# Tuning a nanobody against an SCP2 domain

The target is an SCP2 sterol-binding domain-containing protein from an Anaerolineae bacterium.

Target sequence: MAVFATSDDFYAVMQVIFDRLIADPGATKDFQSRKMIVRIKGTDPDVEIWLNGKTNPIQASIGPQPGRADLDLLLAVDLLHRILTDQESLRAAFMDGRLKVSGNVFRAMQLADLFRKIEAIYPDVMREQGYAV

Starting nanobody, numbered sequentially rather than by an antibody scheme: QVQLQESGGGLVQAGDSLRLSCAASGRTFSSYNYGWFRQAPGKEREFVAASFRGNTEADSVKGRFTISRNNAKNTVYLQMNSLKPEDTAVYYCVAARLRLDRETGFYTPNFYWGQGTQVTVSS

Modelled complex:
């Protein structure tokens, strides 16, 4: 069974996460220093998130946006959930092709800090939204 | 598959310069994109520099380190200037081959790593 039944269910969680990350001094400092725009595309359900590290503060957007990202990621939403709950390794998913990339693939390895910041709050936000994690 | 051999590491003093070399063999050099990573004791491997549609450097080394290549020699370089003790690490050359997934327009990279070369910067 998919963790999120709809894209709106996923977006509700991610909006809370992004609001907290942007409001937390220092949580996004490393990502902001990378000066890149990242698009994360998820499947099952189909979702799209944009993270713009070229602004101060950083900007997070939900849903399709015009323009080009510096780095695009494609993965199943359930895989993202397993990574963010420390059930899967981000690196392992990358090496075995379950995480697909477009753009400068070497810069994908610079996202580890951002993912760790999200991991730190994701289980709590999920519980607050009524999920068993 | 590509095989990578790093060389040029050693012990230097803070403020010194050092050039690392990465010799690529086994497959066509131009088929791959190249980068450098490093790993200090007790830390995760971290990005240093890459040549992928232009040069990109990590912020911690920007202005001090430069990636370059010599296609005739099938060699990638990392020029390291103004070295600091915090640059002490094993430095790895990495090659990426990118395969397009035509259904999604995304690609799956395969990464090939060298064995590493030690750089130690004393104060």
């Amino acid at each position: 069974m998919a963790v999120f039944a709809t894209s709106d269910d996923f977006y509700a969680v991610m909006q809370v996460i992004f609001d907290r990350l942007i409001a937390d001094p220092g949580a996004t400092k490393d990502f902001q220093s990378r000066k890149m725009i990242v698009r994360i595309k998820g499947t099952d359900p189909d979702v799209e998130i944009w993270l713009n590290g070229k602004t101060n503060p950083i900007q997070a957007s939900i849903g399709p946006q015009p323009g080009r990202a510096d780095l695009d990621l494609l993965l199943a939403v359930d895989l993202l959930h397993r990574i963010l709950t420390d059930q899967e390794s981000l690196r392992a998913a990358f090496m075995d092709g379950r995480l697909k990339v477009s753009g400068n693939v070497f810069r994908a390895m610079q996202l580890a800090d951002l993912f760790r910041k999200i991991e730190a709050i994701y289980p709590d936000v999920m519980r607050e939204q009524g999920y068993a994690v | 598959q590509v095989q990578l051999q790093e060389s040029g590491g050693g012990l230097v003093q803070a403020g010194d310069s050092l050039r690392l070399s990465c010799a690529a063999s086994g497959r066509t050099f131009s088929s791959y994109n190249y980068g450098w990573f490093r790993q200090a004791p007790g830390k995760e491997r971290e990005f240093v520099a890459a040549s992928f549609r232009g040069n990109t450097e990590a912020d911690s080394v920007k202005g001090r380190f430069t990636i370059s290549r010599n296609n005739a020699k099938n060699t990638v370089y990392l020029q390291m200037n103004s070295l600091k003790p915090e640059d002490t690490a094993v430095y790895y050359c990495v090659a990426a081959r990118l395969r397009l997934d035509r259904e999604t327009g995304f690609y799956t990279p395969n990464f090939y790593w060298g064995q590493g070369t030690q750089v130690t910067v004393s104060s």

All structures and binding outcomes here are computed, not measured.

## 1. Binder position 108

Thr108, in the binder's CDR3 loop, only grazes the target's Gly97 and Lys100. Is binding preserved with proline in its place? No, predicted binding is reduced, so the starting design remains the incumbent, the best so far. The variant has no reliable pose. Proline restricts the backbone, and a second one beside the binder's Pro109 may distort the loop.

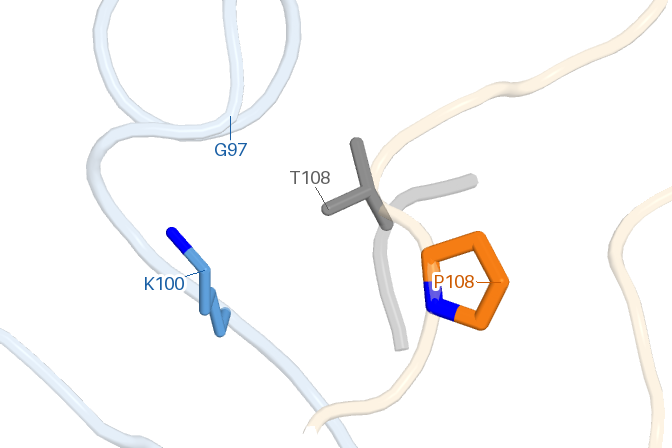
Proline (orange) in place of Thr108 (gray), with the target's Gly97 and Lys100 (blue). Here and below, any dashes link polar atoms that lie close in one sampled model; the text goes by what most predictions agree on, which may be fewer bonds.

## 2. Binder position 106

The binder's Phe106, in CDR3, lies against the target's strands, touching Lys41, Asp72 to Leu74 and Lys100 to Ser102. What does glutamate in its place do to affinity? It reduces predicted affinity, and no convincing complex emerges. Glutamate probably cannot replace the ring's broad packing, and it brings a negative charge near the target's Asp72.

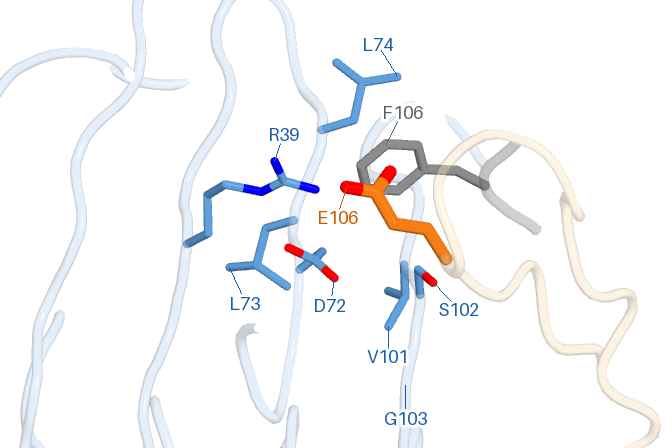
Glutamate in place of the binder's Phe106, laid onto the earlier pose, near target residues including Arg39, Asp72, Leu74 and Val101.

## 3. Binder positions 34 and 111

Tyr34 in CDR1 brushes the target's Phe106, while Phe111 in CDR3 rests on the target's helical residues Phe94, Met95, Val105, Phe106 and Met109. Is methionine in place of Tyr34, with tryptophan in place of Phe111, an upgrade? No, it is a predicted downgrade, without a dependable pose. This trial alone cannot say which substitution is responsible.

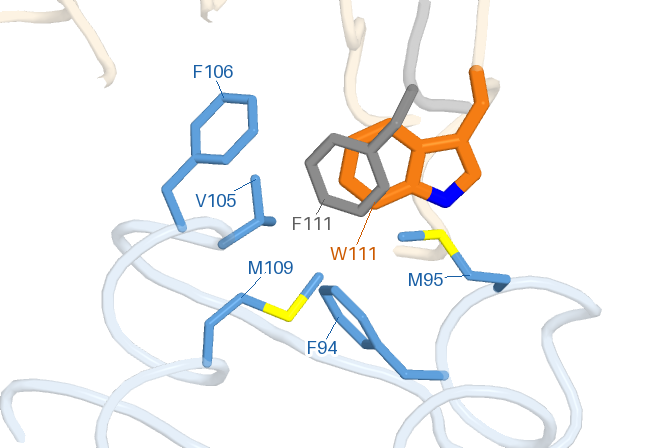
Tryptophan in place of Phe111, with the target's Phe94, Met95, Val105, Phe106 and Met109.

## 4. Binder position 111

The incumbent still has Phe111 on that hydrophobic patch. Is it true that serine in its place binds more poorly? Yes, according to the prediction, which settles on no clear pose. Small, polar serine likely leaves the patch uncovered.

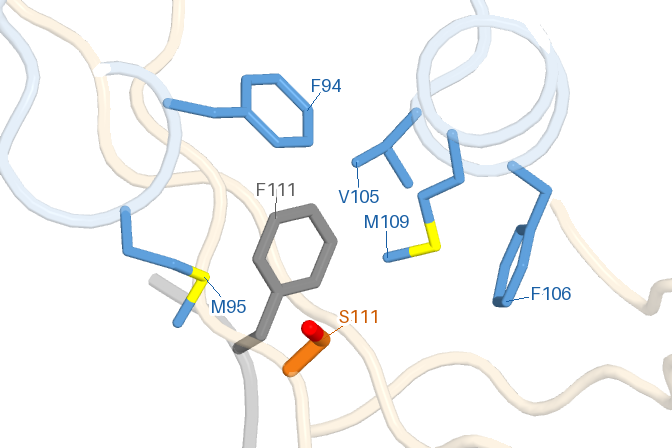
Serine in place of Phe111, with the target's Phe94, Met95, Val105, Phe106 and Met109.

## 5. Binder position 111

Is binding to the same patch preserved with only tryptophan in place of Phe111? Yes, predicted binding is essentially preserved, though the incumbent stays. Tryptophan keeps the target's Phe94, Met95, Val105 and Phe106 but loses Met109. Another aromatic seems acceptable, which points to Met34, alone or in combination, as the problem in trial 3.

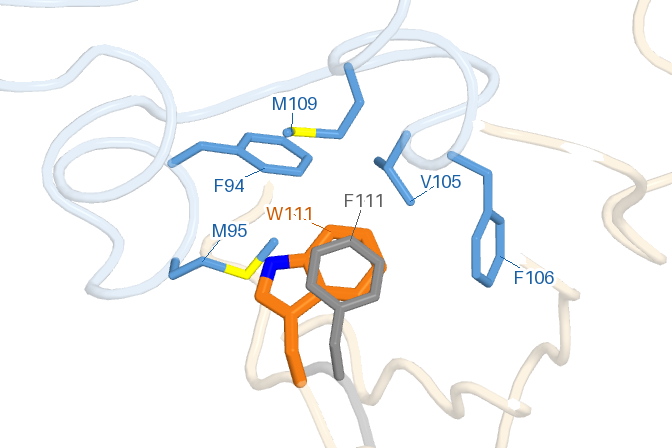
Tryptophan in place of Phe111, beside the target's Phe94, Met95, Val105, Phe106 and Met109.

## 6. Binder position 110

Asn110 in CDR3 makes no lasting contact with the target. What does arginine in its place do to affinity? It raises predicted affinity, and Arg110 joins the incumbent. Arginine has no consistent partner in this model either, so the contacts do not explain the gain.

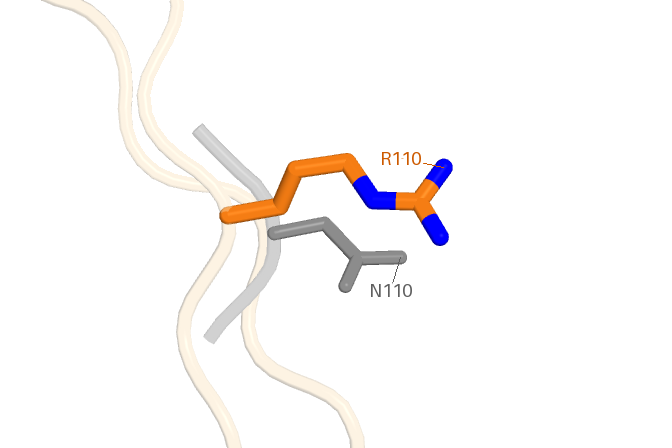
Arginine in place of Asn110, with no target residue close enough to draw.

## 7. Binder positions 108 and 109

In the incumbent's CDR3, Thr108 meets the target's Gly97, and Pro109 its Phe94 and Val101. Is serine in place of Thr108, with alanine in place of Pro109, an upgrade? No, it is a predicted sideways move, and neither is kept. Serine skims the target's Phe94, Gly97 and Leu99, while alanine retains only Phe94. Smaller residues appear tolerable here.

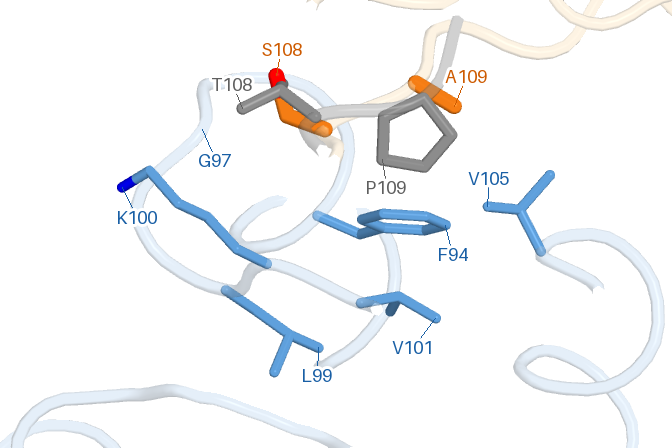
Serine and alanine in place of Thr108 and Pro109, near target residues including Phe94, Gly97, Leu99 and Val101.

## 8. Binder position 33

Asn33 in CDR1 sits against the target's Phe106. Does aspartate in its place bind more poorly than the incumbent? Yes, it is predicted to. The contact survives and the shape is similar, so the likely cost is holding a negative charge against a nonpolar ring.

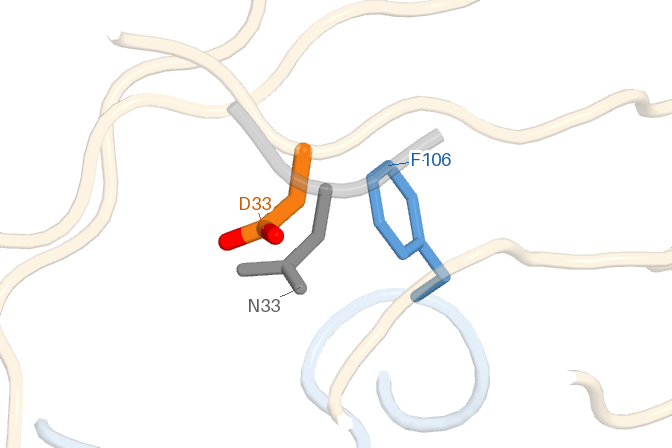
Aspartate in place of Asn33, beside the target's Phe106.

## 9. Binder position 34

Tyr34 has only marginal contact with the target's Phe106. Is binding preserved with leucine in its place? No, modelled binding is reduced. Leucine grazes the same ring, so the contacts offer no explanation. Taken with trial 3, this suggests tyrosine may support the nanobody's own structure.

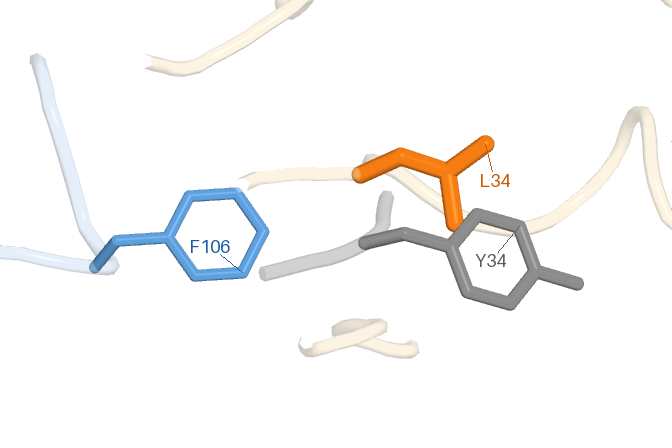
Leucine in place of Tyr34, near the target's Phe106.

## 10. Binder positions 33 and 108

Asn33 touches the target's Phe106, and Thr108 its Gly97. What does serine in place of Asn33, with isoleucine in place of Thr108, do to affinity? It raises predicted affinity greatly, and both enter the incumbent.

Serine keeps the ring contact, and isoleucine reaches the target's Lys100 as well as Gly97. The binder's Phe52 also shifts from the target's Gly103 and Asn104 to Val105. A small neutral residue may seat the ring better, and isoleucine may pack along lysine's hydrocarbon stem, but neither substitution is tested alone.

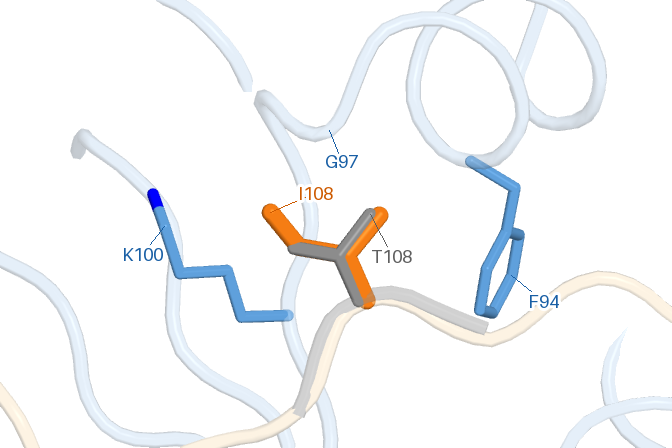
Isoleucine in place of Thr108, with the target's Phe94, Gly97 and Lys100.

## 11. Binder positions 101 and 108

Asp101 in CDR3 forms a salt bridge with the target's Lys100, and Ile108 packs against that lysine and Gly97. Is arginine in place of Asp101, with leucine in place of Ile108, an upgrade? No, it is a large predicted downgrade, with no trustworthy pose. Arginine could turn attraction into repulsion, though leucine's different branching may also contribute.

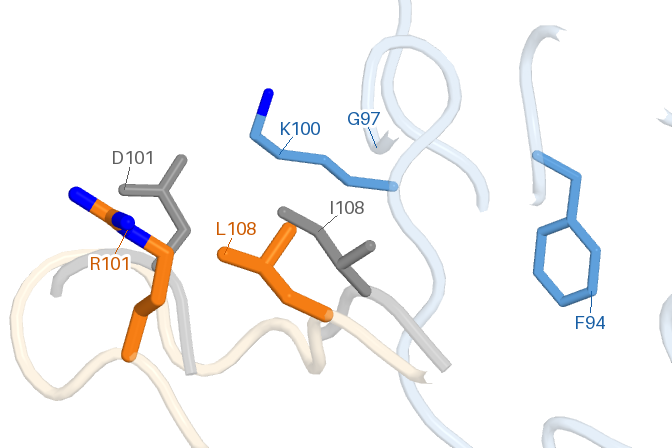
Arginine and leucine in place of Asp101 and Ile108, with the target's Phe94, Gly97 and Lys100.

## 12. Binder position 111

Phe111 now leans on the target's Phe106 and Met109. Is it true that glutamine in its place binds more poorly? Yes, far more poorly in the prediction, and the pose becomes uncertain. Glutamine is longer than serine yet also loses ground, suggesting that this patch needs a large nonpolar face.

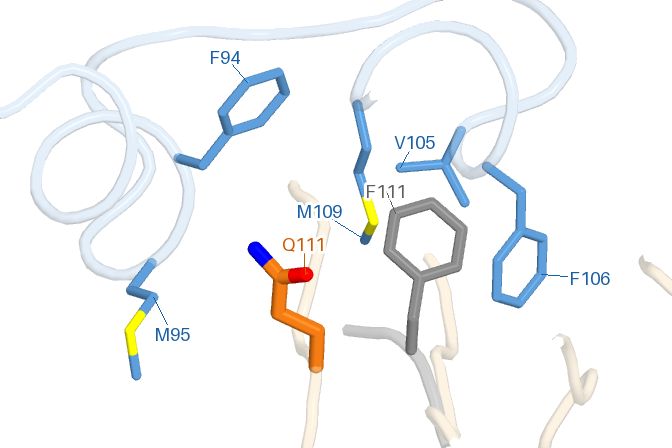
Glutamine in place of Phe111, with the target's Phe94, Met95, Val105, Phe106 and Met109.

## 13. Binder position 107

Tyr107 in CDR3 makes a backbone-to-backbone hydrogen bond with the target's Val101. Is binding preserved with histidine in its place? No, predicted binding falls sharply.

The hydrogen bond remains, but contacts shift elsewhere. The binder's Phe47 loses the target's Phe106 and Arg107, its Phe52 slips from Val105 back to Gly103 and Asn104, and its Phe106 picks up Lys41. Tyrosine's larger ring may help hold the whole binder in position.

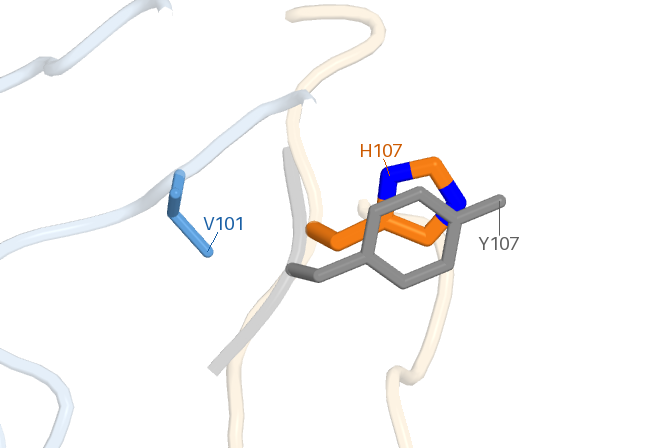
Histidine in place of Tyr107, beside the target's Val101.

## 14. Binder position 52

Phe52 in CDR2 rests on the target's Val105. What does leucine in its place do to affinity? It raises computed affinity, and Leu52 is carried forward. Leucine contacts the target's Asn104 and Phe106 instead. A smaller hydrophobic side chain may fit better where the target's loop runs into a helix.

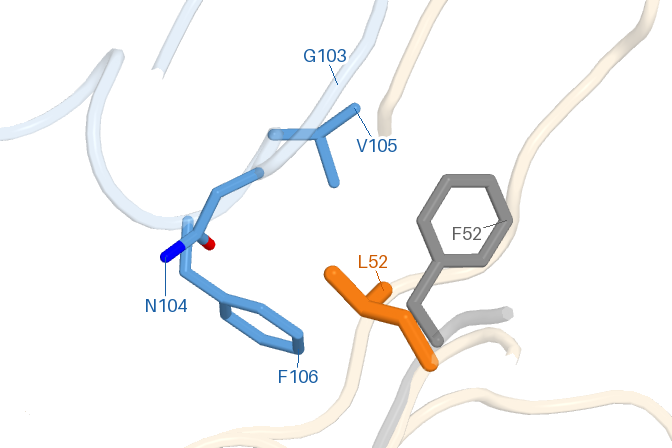
Leucine in place of Phe52, with the target's Gly103, Asn104, Val105 and Phe106.

## 15. Binder position 109

Pro109 nestles against the target's Phe94 and Val101. Is methionine in its place an upgrade? No, it is a steep predicted downgrade. The new side chain keeps Phe94 and trades Val101 for the target's Val105 and Met109. Meanwhile, the binder's Phe111 loses Val105 and its Leu52 loses Asn104. Since alanine was tolerated in trial 7, crowding seems a likelier cause than lost proline rigidity.

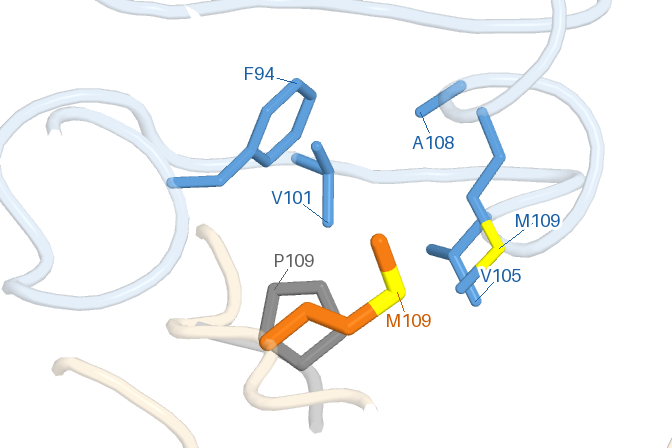
Methionine in place of Pro109, with the target's Phe94, Val101, Val105, Ala108 and Met109.

## 16. Binder position 98

Leu98 in CDR3 packs against the target's Val105. Does glutamine in its place bind more poorly than the incumbent? Yes, predicted binding is much weaker. Glutamine only brushes the target's Val101, Gly103 and Val105. The binder's Ile108 loses Gly97, and its Arg110 loses a hydrogen bond that the incumbent now makes to the target's Met95 backbone. A polar amide probably suits valine poorly.

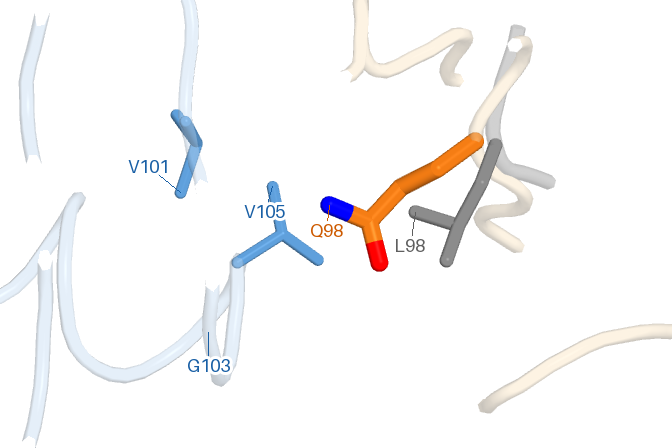
Glutamine in place of Leu98, with the target's Val101, Gly103 and Val105.

## 17. Binder position 98

Is binding preserved with isoleucine in place of Leu98, against that same valine? No, predicted binding is greatly reduced. Isoleucine still packs on the target's Val105, and the binder's Phe47 gains Gln110. As with glutamine, however, the binder's Pro109 moves onto Val105 and Arg110 loses its hydrogen bond. Hydrophobicity alone seems insufficient, and leucine's shape may keep the loop in place.

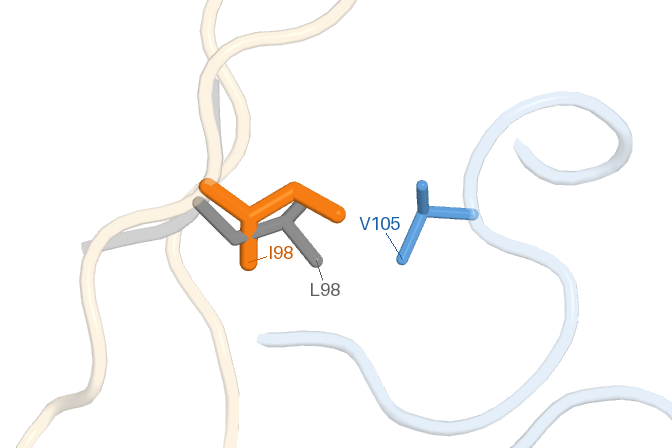
Isoleucine in place of Leu98, beside the target's Val105.

## What this target wants

The best design comes from trial 14 and carries Ser33, Leu52, Ile108 and Arg110. It has a confidently modelled interface and is predicted to bind far better than the starting nanobody.

Final sequence: QVQLQESGGGLVQAGDSLRLSCAASGRTFSSYSYGWFRQAPGKEREFVAASLRGNTEADSVKGRFTISRNNAKNTVYLQMNSLKPEDTAVYYCVAARLRLDRETGFYIPRFYWGQGTQVTVSS

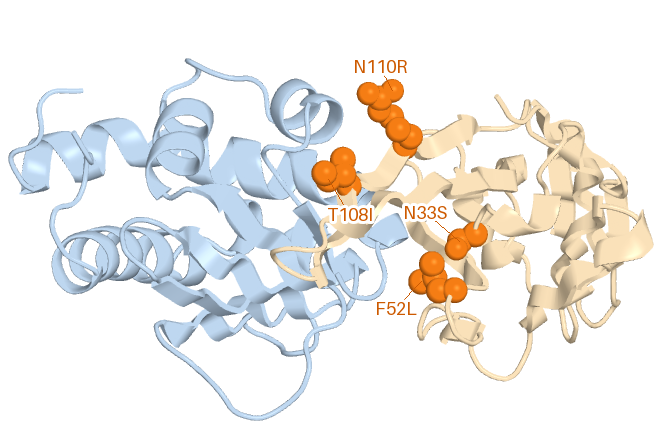
The final complex, with the target pale blue, the binder pale orange and the changed side chains as orange spheres.

The predictions favor a mostly hydrophobic cradle for the target's Phe106, formed by the binder's Ser33, Ala50, Leu52, Val94, Ala96 and Phe111 with framework residues Phe37 and Phe47. They prefer a neutral residue at binder position 33, leucine over phenylalanine at 52, an aromatic at 111, and leucine at 98 against the target's Val105.

Along the target's strands, they favor the binder's Phe106 for broad packing, Tyr107 at the backbone pairing with Val101, and Asp101 and Ile108 around Lys100, though the evidence for those last two comes from paired substitutions. Nearby, binder position 109 does best kept compact, and 110 as arginine, which in the final model reaches the Met95 backbone.

The predictions disfavor negative charge at binder positions 33 and 106, polar residues at 98 and 111, proline at 108 and a long side chain at 109. Even mild-looking swaps at Tyr34, Leu98 and Tyr107 lower predicted binding while keeping their direct contacts.